# Point variants of a minibinder against a galactose-binding like protein

The target was a galactose-binding like protein from the diatom family Bacillariaceae, and the sequence used may represent a single domain of it.

Target sequence: MSTTTLKRDESLTLLSHTSTGTTAKASSILQNNSKVYGPAHALDCTNTLSSWNSEGNPKGKTESFLVIDFSGSGKNHNRTVNPVELVVQFQAGFAAEEITLYRKNNTKADDDNSGDNKPRWLKVDEMEAEDDHESQSFPLYVEEPTTALKIVFNETTDFYGRVIIYQIQIWGKEFGDE

The binding site consisted mostly of loops, including target residues Q91 to F94, D131 to H133 and T157 to Y160, with E97 and Y166 contributed by strands. The binder, 74 residues long, faced this surface with helices 1 and 3.

Starting binder sequence: SMTPIKEKLIKYIRRVAKILEKNGSPVFIEIIEELEELAEEFEENPDDVTDEVIEETYNLLEAYREEADELRRQ

Predicted structure:
């Protein structure tokens, strides 16, 4: 169960704010219209009316997800972060009741005996969400600093599997910041 | 006969009724009751749930969800 009433540690920063160079990519975008429905709207803290809207998934064959890339700007390509909180705001009726979180695997292969088949994404956690319009906060326990998160939306609540997200916030600390 | 897609629609009707209930606007009071009755009718009479009924019901429910979201944003 998540709530929005808990006071956040003042040392945490909003890692996903677009001013930090963070970008978002989506599994699908309604009508392929990124200007109106694109995932960048989910990172926009200043416009509460804009959202990422996915396509429908009537055949159930593909997952709906967002990739949040903290090193998305060219000048920030080495940015790593320690995420500790995910906040999600769905449009009610277009939510997901199960969220799976992955971190990007930044481990390099050292030799022929290690890392040769390392997955690109490492599972961090599964979270239960409510089909509700209120913001929902989830503590994150990411074991190592990372450059990106992949957020997979499962058990969708729309009849055709559309997901609508007004806000995604990732709170945490910059790796190496004092 | 009951099929997975009809069960999915019935579940969705009840989900939308709960969304409207949480919205709290008095404009939805009678609509919520009608949706709960509709879910029961489809559950008892699954052969009435044709592909056309599914599409019409979804469009109606989508309109109610949009109205509830609009009222919340005001």
């Amino acid at each position: 169960m998540s709530t929005t009433t808990l006071k956040r540690d003042e040392s945490l920063t909003l890692l996903s704010h677009t001013s930090t160079g963070t970008t978002a990519k989506a599994s699908s975008i309604l009508q392929n219209n990124s200007k109106v429905y694109g995932p960048a709207h989910a990172l926009d803290c200043t416009n509460t009316l804009s959202s990422w809207n996915s396509e429908g998934n009537p055949k159930g064959k593909t997952e709906s997800f967002l990739v949040i890339d903290f090193s998305g700007s060219g000048k920030n390509h080495n940015r790593t972060v320690n995420p500790v909180e995910l906040v999600v705001q769905f449009q009610a009726g277009f939510a997901a009741e199960e969220i799976t979180l992955y971190r990007k695997n930044n481990t390099k292969a050292d030799d022929d005996n290690s890392g040769d088949n390392k997955p690109r994404w490492l599972k961090v956690d599964e979270m239960e969400a409510e089909d509700d319009h209120e913001s929902q906060s989830f503590p994150l326990y990411v074991e190592e600093p990372t450059t990106a998160l992949k957020i997979v939306f499962n058990e969708t609540t729309d009849f055709y599997g559309r997901v609508i997200i007004y806000q995604i916030q990732i709170w945490g600390k910059e790796f190496g910041d004092e | 006969s009951m099929t997975p897609i009809k069960e999915k629609l019935i579940k969705y009707i009840r989900r939308v009724a709960k969304i409207l209930e949480k919205n709290g606007s008095p404009v939805f009071i009678e609509i919520i009751e009608e949706l709960e009755e509709l879910a029961e009718e489809f559950e008892e009479n699954p052969d009435d749930v044709t592909d056309e009924v599914i599409e019409e019901t979804y469009n109606l429910l989508e309109a109610y969800r949009e109205e509830a979201d609009e009222l919340r944003r005001q």

All structures and outcomes reported here were computed, so they are plausible predictions that no experiment has checked. Each variant was made from, and compared with, the best design up to that point, called the reference.

## 1. D69V

Binder D69, on helix 3, rested against target Q91 and hydrogen-bonded to target Y166. Its mutation to valine left the ranking essentially unchanged, and aspartate was retained. V69 still touched Q91, but neither it nor binder R73 hydrogen-bonded to Y166, suggesting that these bonds added little net benefit.

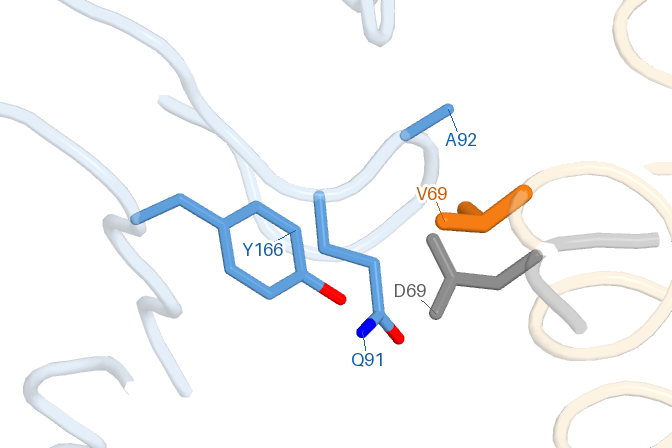
D69V beside target Q91, A92 and Y166, with the old side chain in gray, the new one in orange and target residues in blue. These views use one predicted model apiece and draw its polar contacts as dashes; only those that persist from model to model count as bonds in the text.

## 2. R15I

On helix 1, binder R15 formed salt bridges with target E97 and D131 and lay against T157. The isoleucine variant ranked lower and was set aside. It could not be placed reliably on the target, so its contacts were unknown. A short hydrocarbon side chain presumably could not replace the pairing of arginine with the acidic residues.

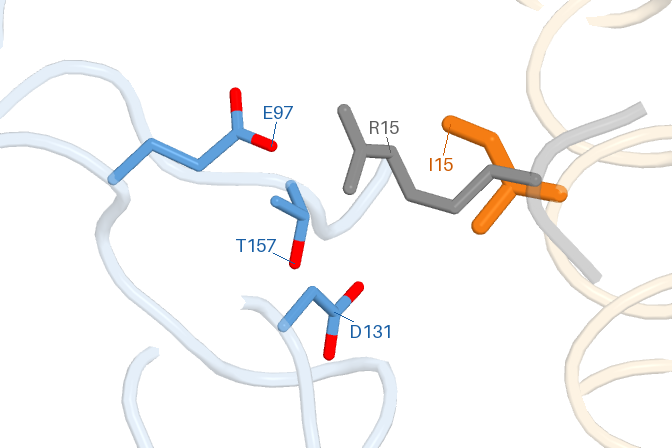
R15I with target E97, D131 and T157.

## 3. K8M

Binder K8, on helix 1, lay along target F159 and donated a hydrogen bond to its backbone. With methionine here, predicted affinity was much lower, and the reference stood. The modelled binding arrangement was uncertain. Methionine offers a long aliphatic chain without a strongly polar tip, so the loss of polarity may have been responsible.

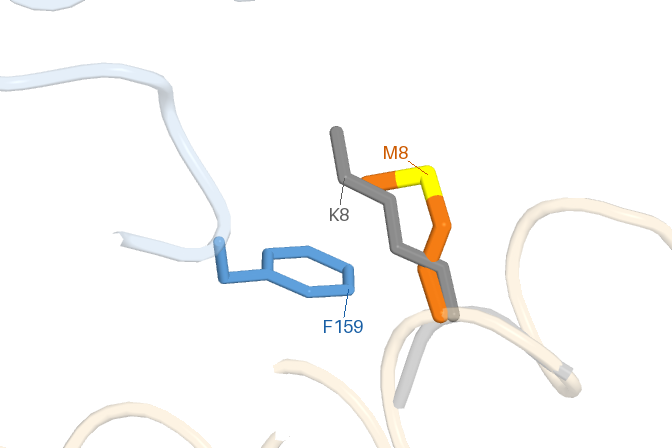
K8M laid onto the pose of the reference, next to target F159.

## 4. I5M

Near the start of helix 1, binder I5 also touched target F159. Methionine was predicted to be tolerated, though it brought no gain and was not adopted. M5 maintained the contact, which suggested that either hydrophobic shape could cover this part of the phenylalanine.

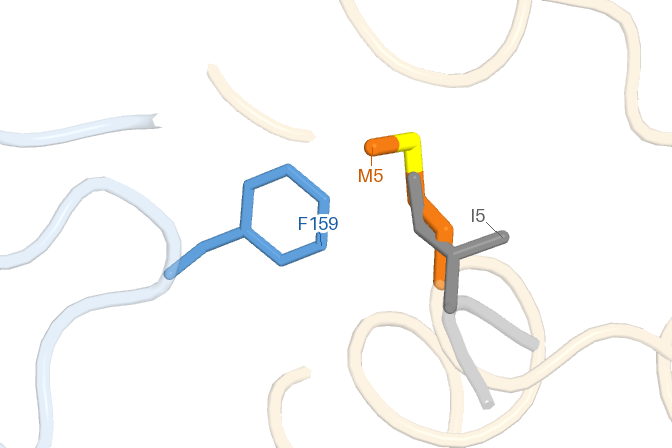
I5M beside target F159.

## 5. Y58E

Binder Y58, on helix 3, sat against target D158, F159 and Y160 and hydrogen-bonded to D158. Mutation to glutamate was predicted to be severely damaging, and tyrosine stayed. No dependable model of the complex emerged. The likely cost was the loss of a broad aromatic surface and its hydroxyl donor, perhaps compounded by a negative charge near D158.

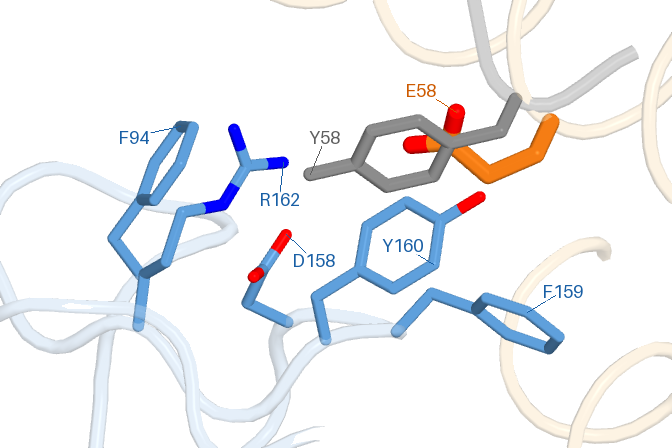
Y58E among target F94, D158, F159, Y160 and R162.

## 6. R15Q

Glutamine replaced binder R15, the helix 1 partner of target E97 and D131. This variant ranked worse than the reference and was dropped. Its position on the target was unresolved. Together with R15I, the result implied that the acidic patch favored the charge and reach of arginine, for which neutral polarity was no substitute.

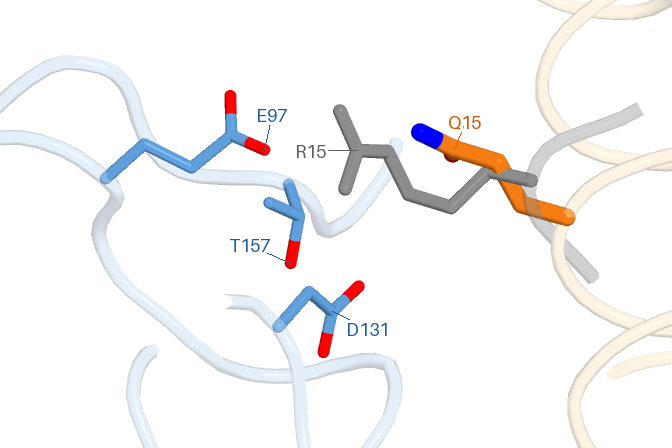
R15Q with target E97, D131 and T157.

## 7. E66N

Binder E66, on helix 3, only grazed target Q91. Predicted affinity was much higher with asparagine, and this variant became the reference. N66 formed a hydrogen bond to Q91. Its shorter side chain ends in an amide that can both donate and accept hydrogen bonds, and it probably matched the glutamine better. Removing a negative charge near a site rich in acidic residues may also have helped.

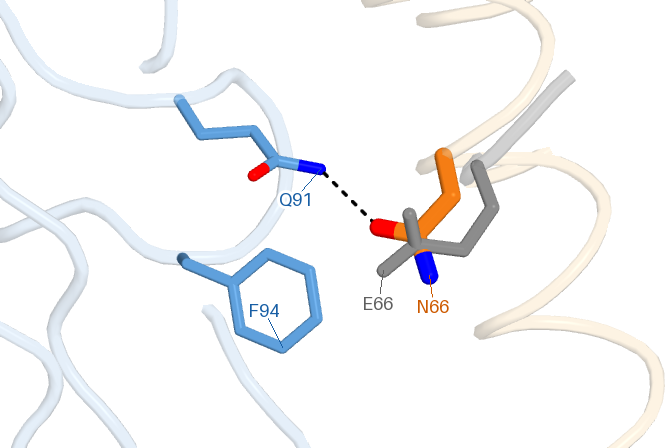
E66N beside target Q91 and F94.

## 8. Y58K

Lysine was introduced in place of binder Y58, whose ring covered the target loop from D158 to Y160. The variant ranked far lower and was not kept. Its contacts could not be assigned with confidence. Although lysine could in principle pair with D158, both charges had now fared poorly here, pointing to a need for the ring of tyrosine, its hydroxyl or both.

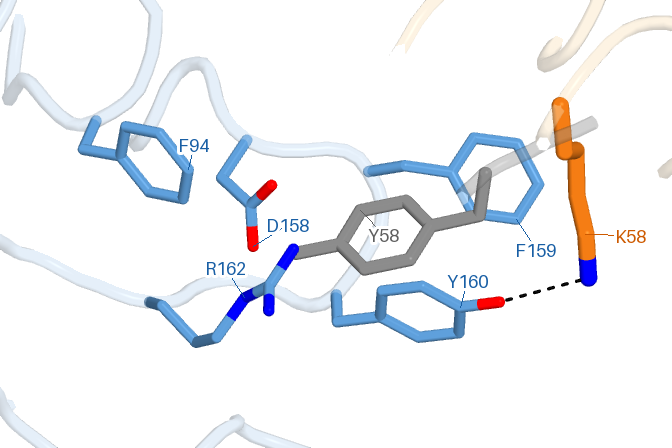
Y58K among target F94, D158, F159, Y160 and R162.

## 9. L9M

Binder L9 was another of the helix 1 residues surrounding target F159. Methionine was predicted to be advantageous, making E66N+L9M the reference. M9 touched the same target residue, so the contacts alone did not explain the gain. Its flexible, unbranched chain may have fitted the aromatic ring more closely.

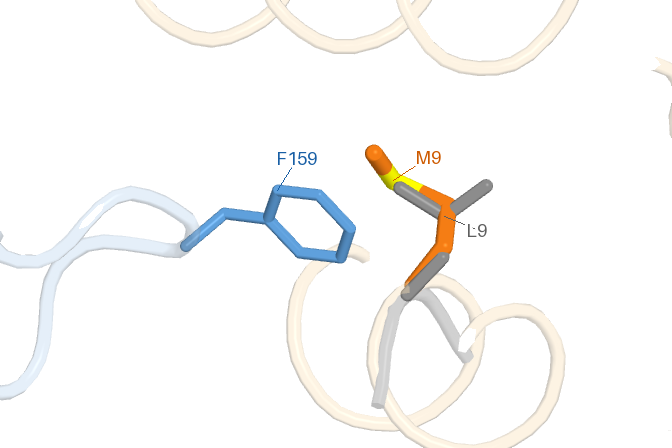
L9M next to target F159.

## 10. R65L

On helix 3, binder R65 lay against target G93 and F94, hydrogen-bonded to the G93 backbone and formed a salt bridge with D158. The leucine variant ranked higher, and E66N+L9M+R65L became the reference.

L65 preserved the packing against G93 and F94 but gave up the polar interactions, and binder E62 lost its contact with F94. Burying a charged group carries a desolvation cost, which the bonds made by arginine may not have repaid. Leucine could plausibly cover the same patch without that penalty.

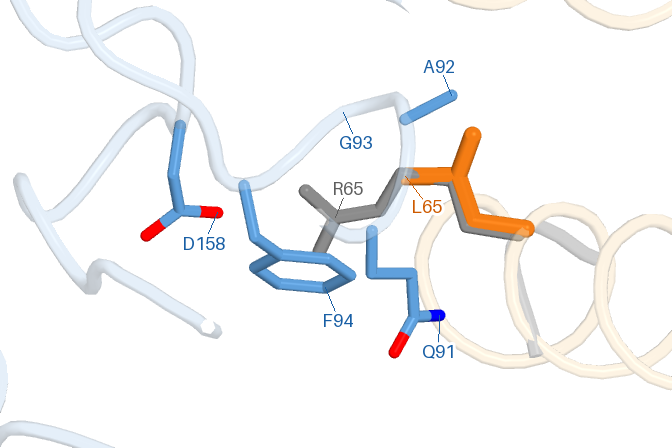
R65L with target Q91, A92, G93, F94 and D158.

## 11. E62I

Binder E62, on helix 3, formed a salt bridge with target R162. Isoleucine gave about the same predicted affinity and was not carried forward. I62 leaned against target F94 instead, so a nonpolar contact may have offset whatever the salt bridge had contributed.

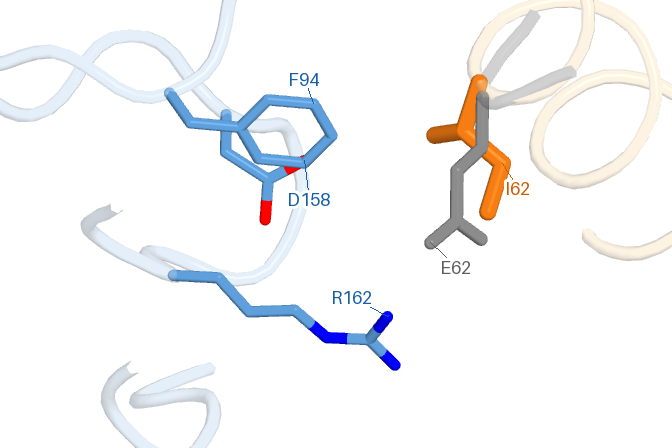
E62I near target F94, D158 and R162.

## 12. E62S

The same binder glutamate, paired with target R162, was mutated to serine. The variant ranked level with the reference, which was retained. S62 made only marginal contact with target F94. Because little replaced the lost salt bridge, the simplest reading of both mutations was that position 62 contributed little in this background.

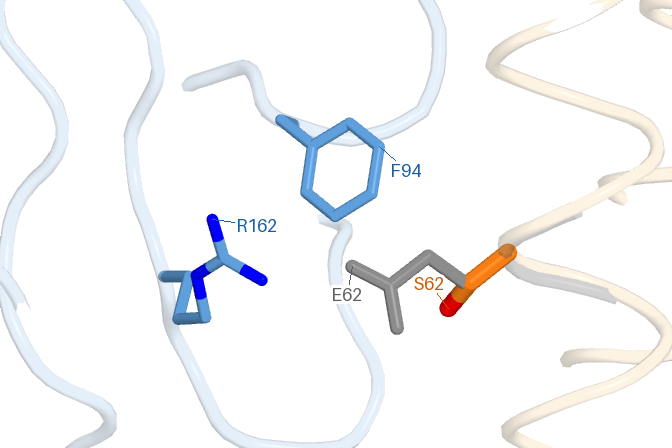
E62S near target F94 and R162.

## 13. K8Q

Glutamine took the place of binder K8, which contacted target F159 and hydrogen-bonded to its backbone. The mutation was predicted to be tolerated, and lysine remained in the reference. Q8 still touched F159 but lacked the hydrogen bond, so neither that bond nor the charge appeared essential. The contrast with K8M suggested a preference for a polar tip, although the two mutations were made in different references.

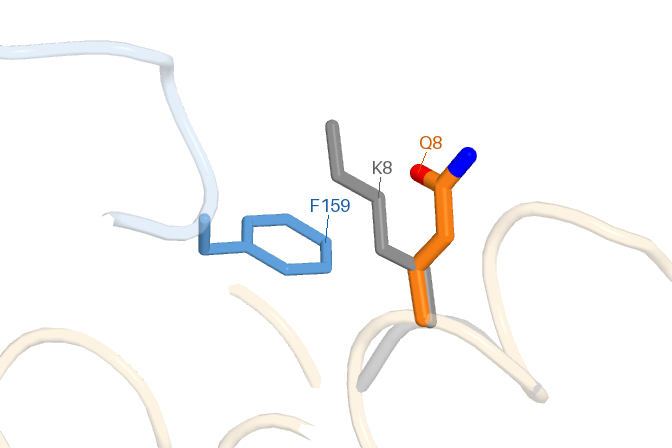
K8Q beside target F159.

## 14. I54G

Binder I54 reached target F159 from helix 3. Mutation to glycine made no appreciable difference to the ranking, and isoleucine was kept. G54 had no persistent contact with the target. The other binder residues around F159 probably covered it adequately.

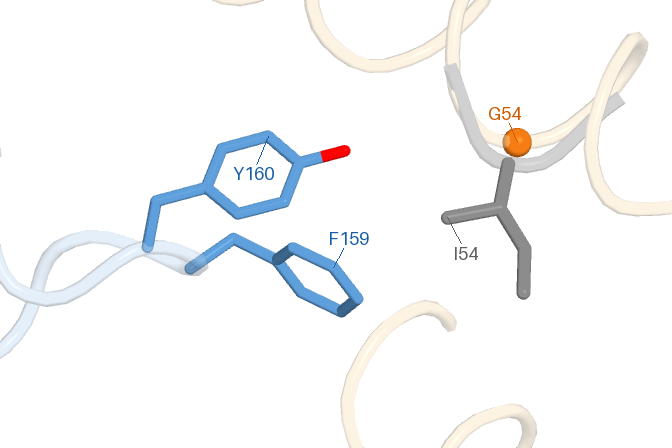
I54G with target F159 and Y160.

## 15. R73Y

At the end of helix 3, binder R73 touched target L49 and Y166 and hydrogen-bonded to the latter. Predicted affinity was similar with tyrosine, and the reference did not change. Y73 retained only the contact with L49. As with D69V, hydrogen bonding to Y166 appeared dispensable.

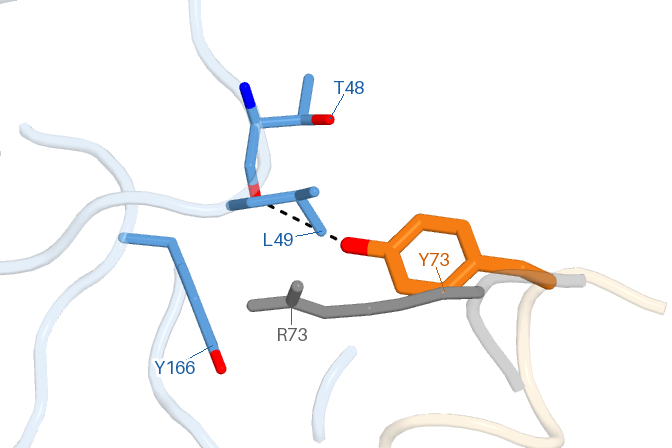
R73Y near target T48, L49 and Y166.

## Final design and interface preferences

The best design overall was E66N+L9M+R65L. It ranked far higher than the starting binder, and its interface was predicted with confidence.

Final binder sequence: SMTPIKEKMIKYIRRVAKILEKNGSPVFIEIIEELEELAEEFEENPDDVTDEVIEETYNLLEAYLNEADELRRQ

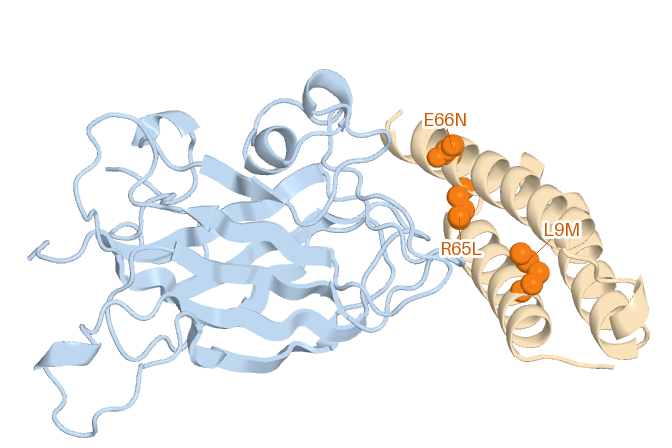
The whole final complex, with the target in pale blue, the binder in pale orange and the side chains changed by E66N+L9M+R65L as orange spheres.

The predictions favored a binder that enclosed target F159 and its neighboring loop residues between helices 1 and 3. Tyrosine at binder position 58 appeared central, supported by methionine at 9 and a long side chain with a polar tip at 8. Binder Y12 also contacted this loop but was not varied. Elsewhere, the preferred residues were arginine at 15 facing target E97 and D131, nonpolar leucine at 65 over target G93 and F94, and asparagine at 66 offering a neutral amide to target Q91.

Binder positions 5, 54, 62, 69 and 73 accepted the mutations tried, even where a hydrogen bond or salt bridge was lost. The predictions argued against charged replacements for Y58, neutral replacements for R15 and methionine at position 8.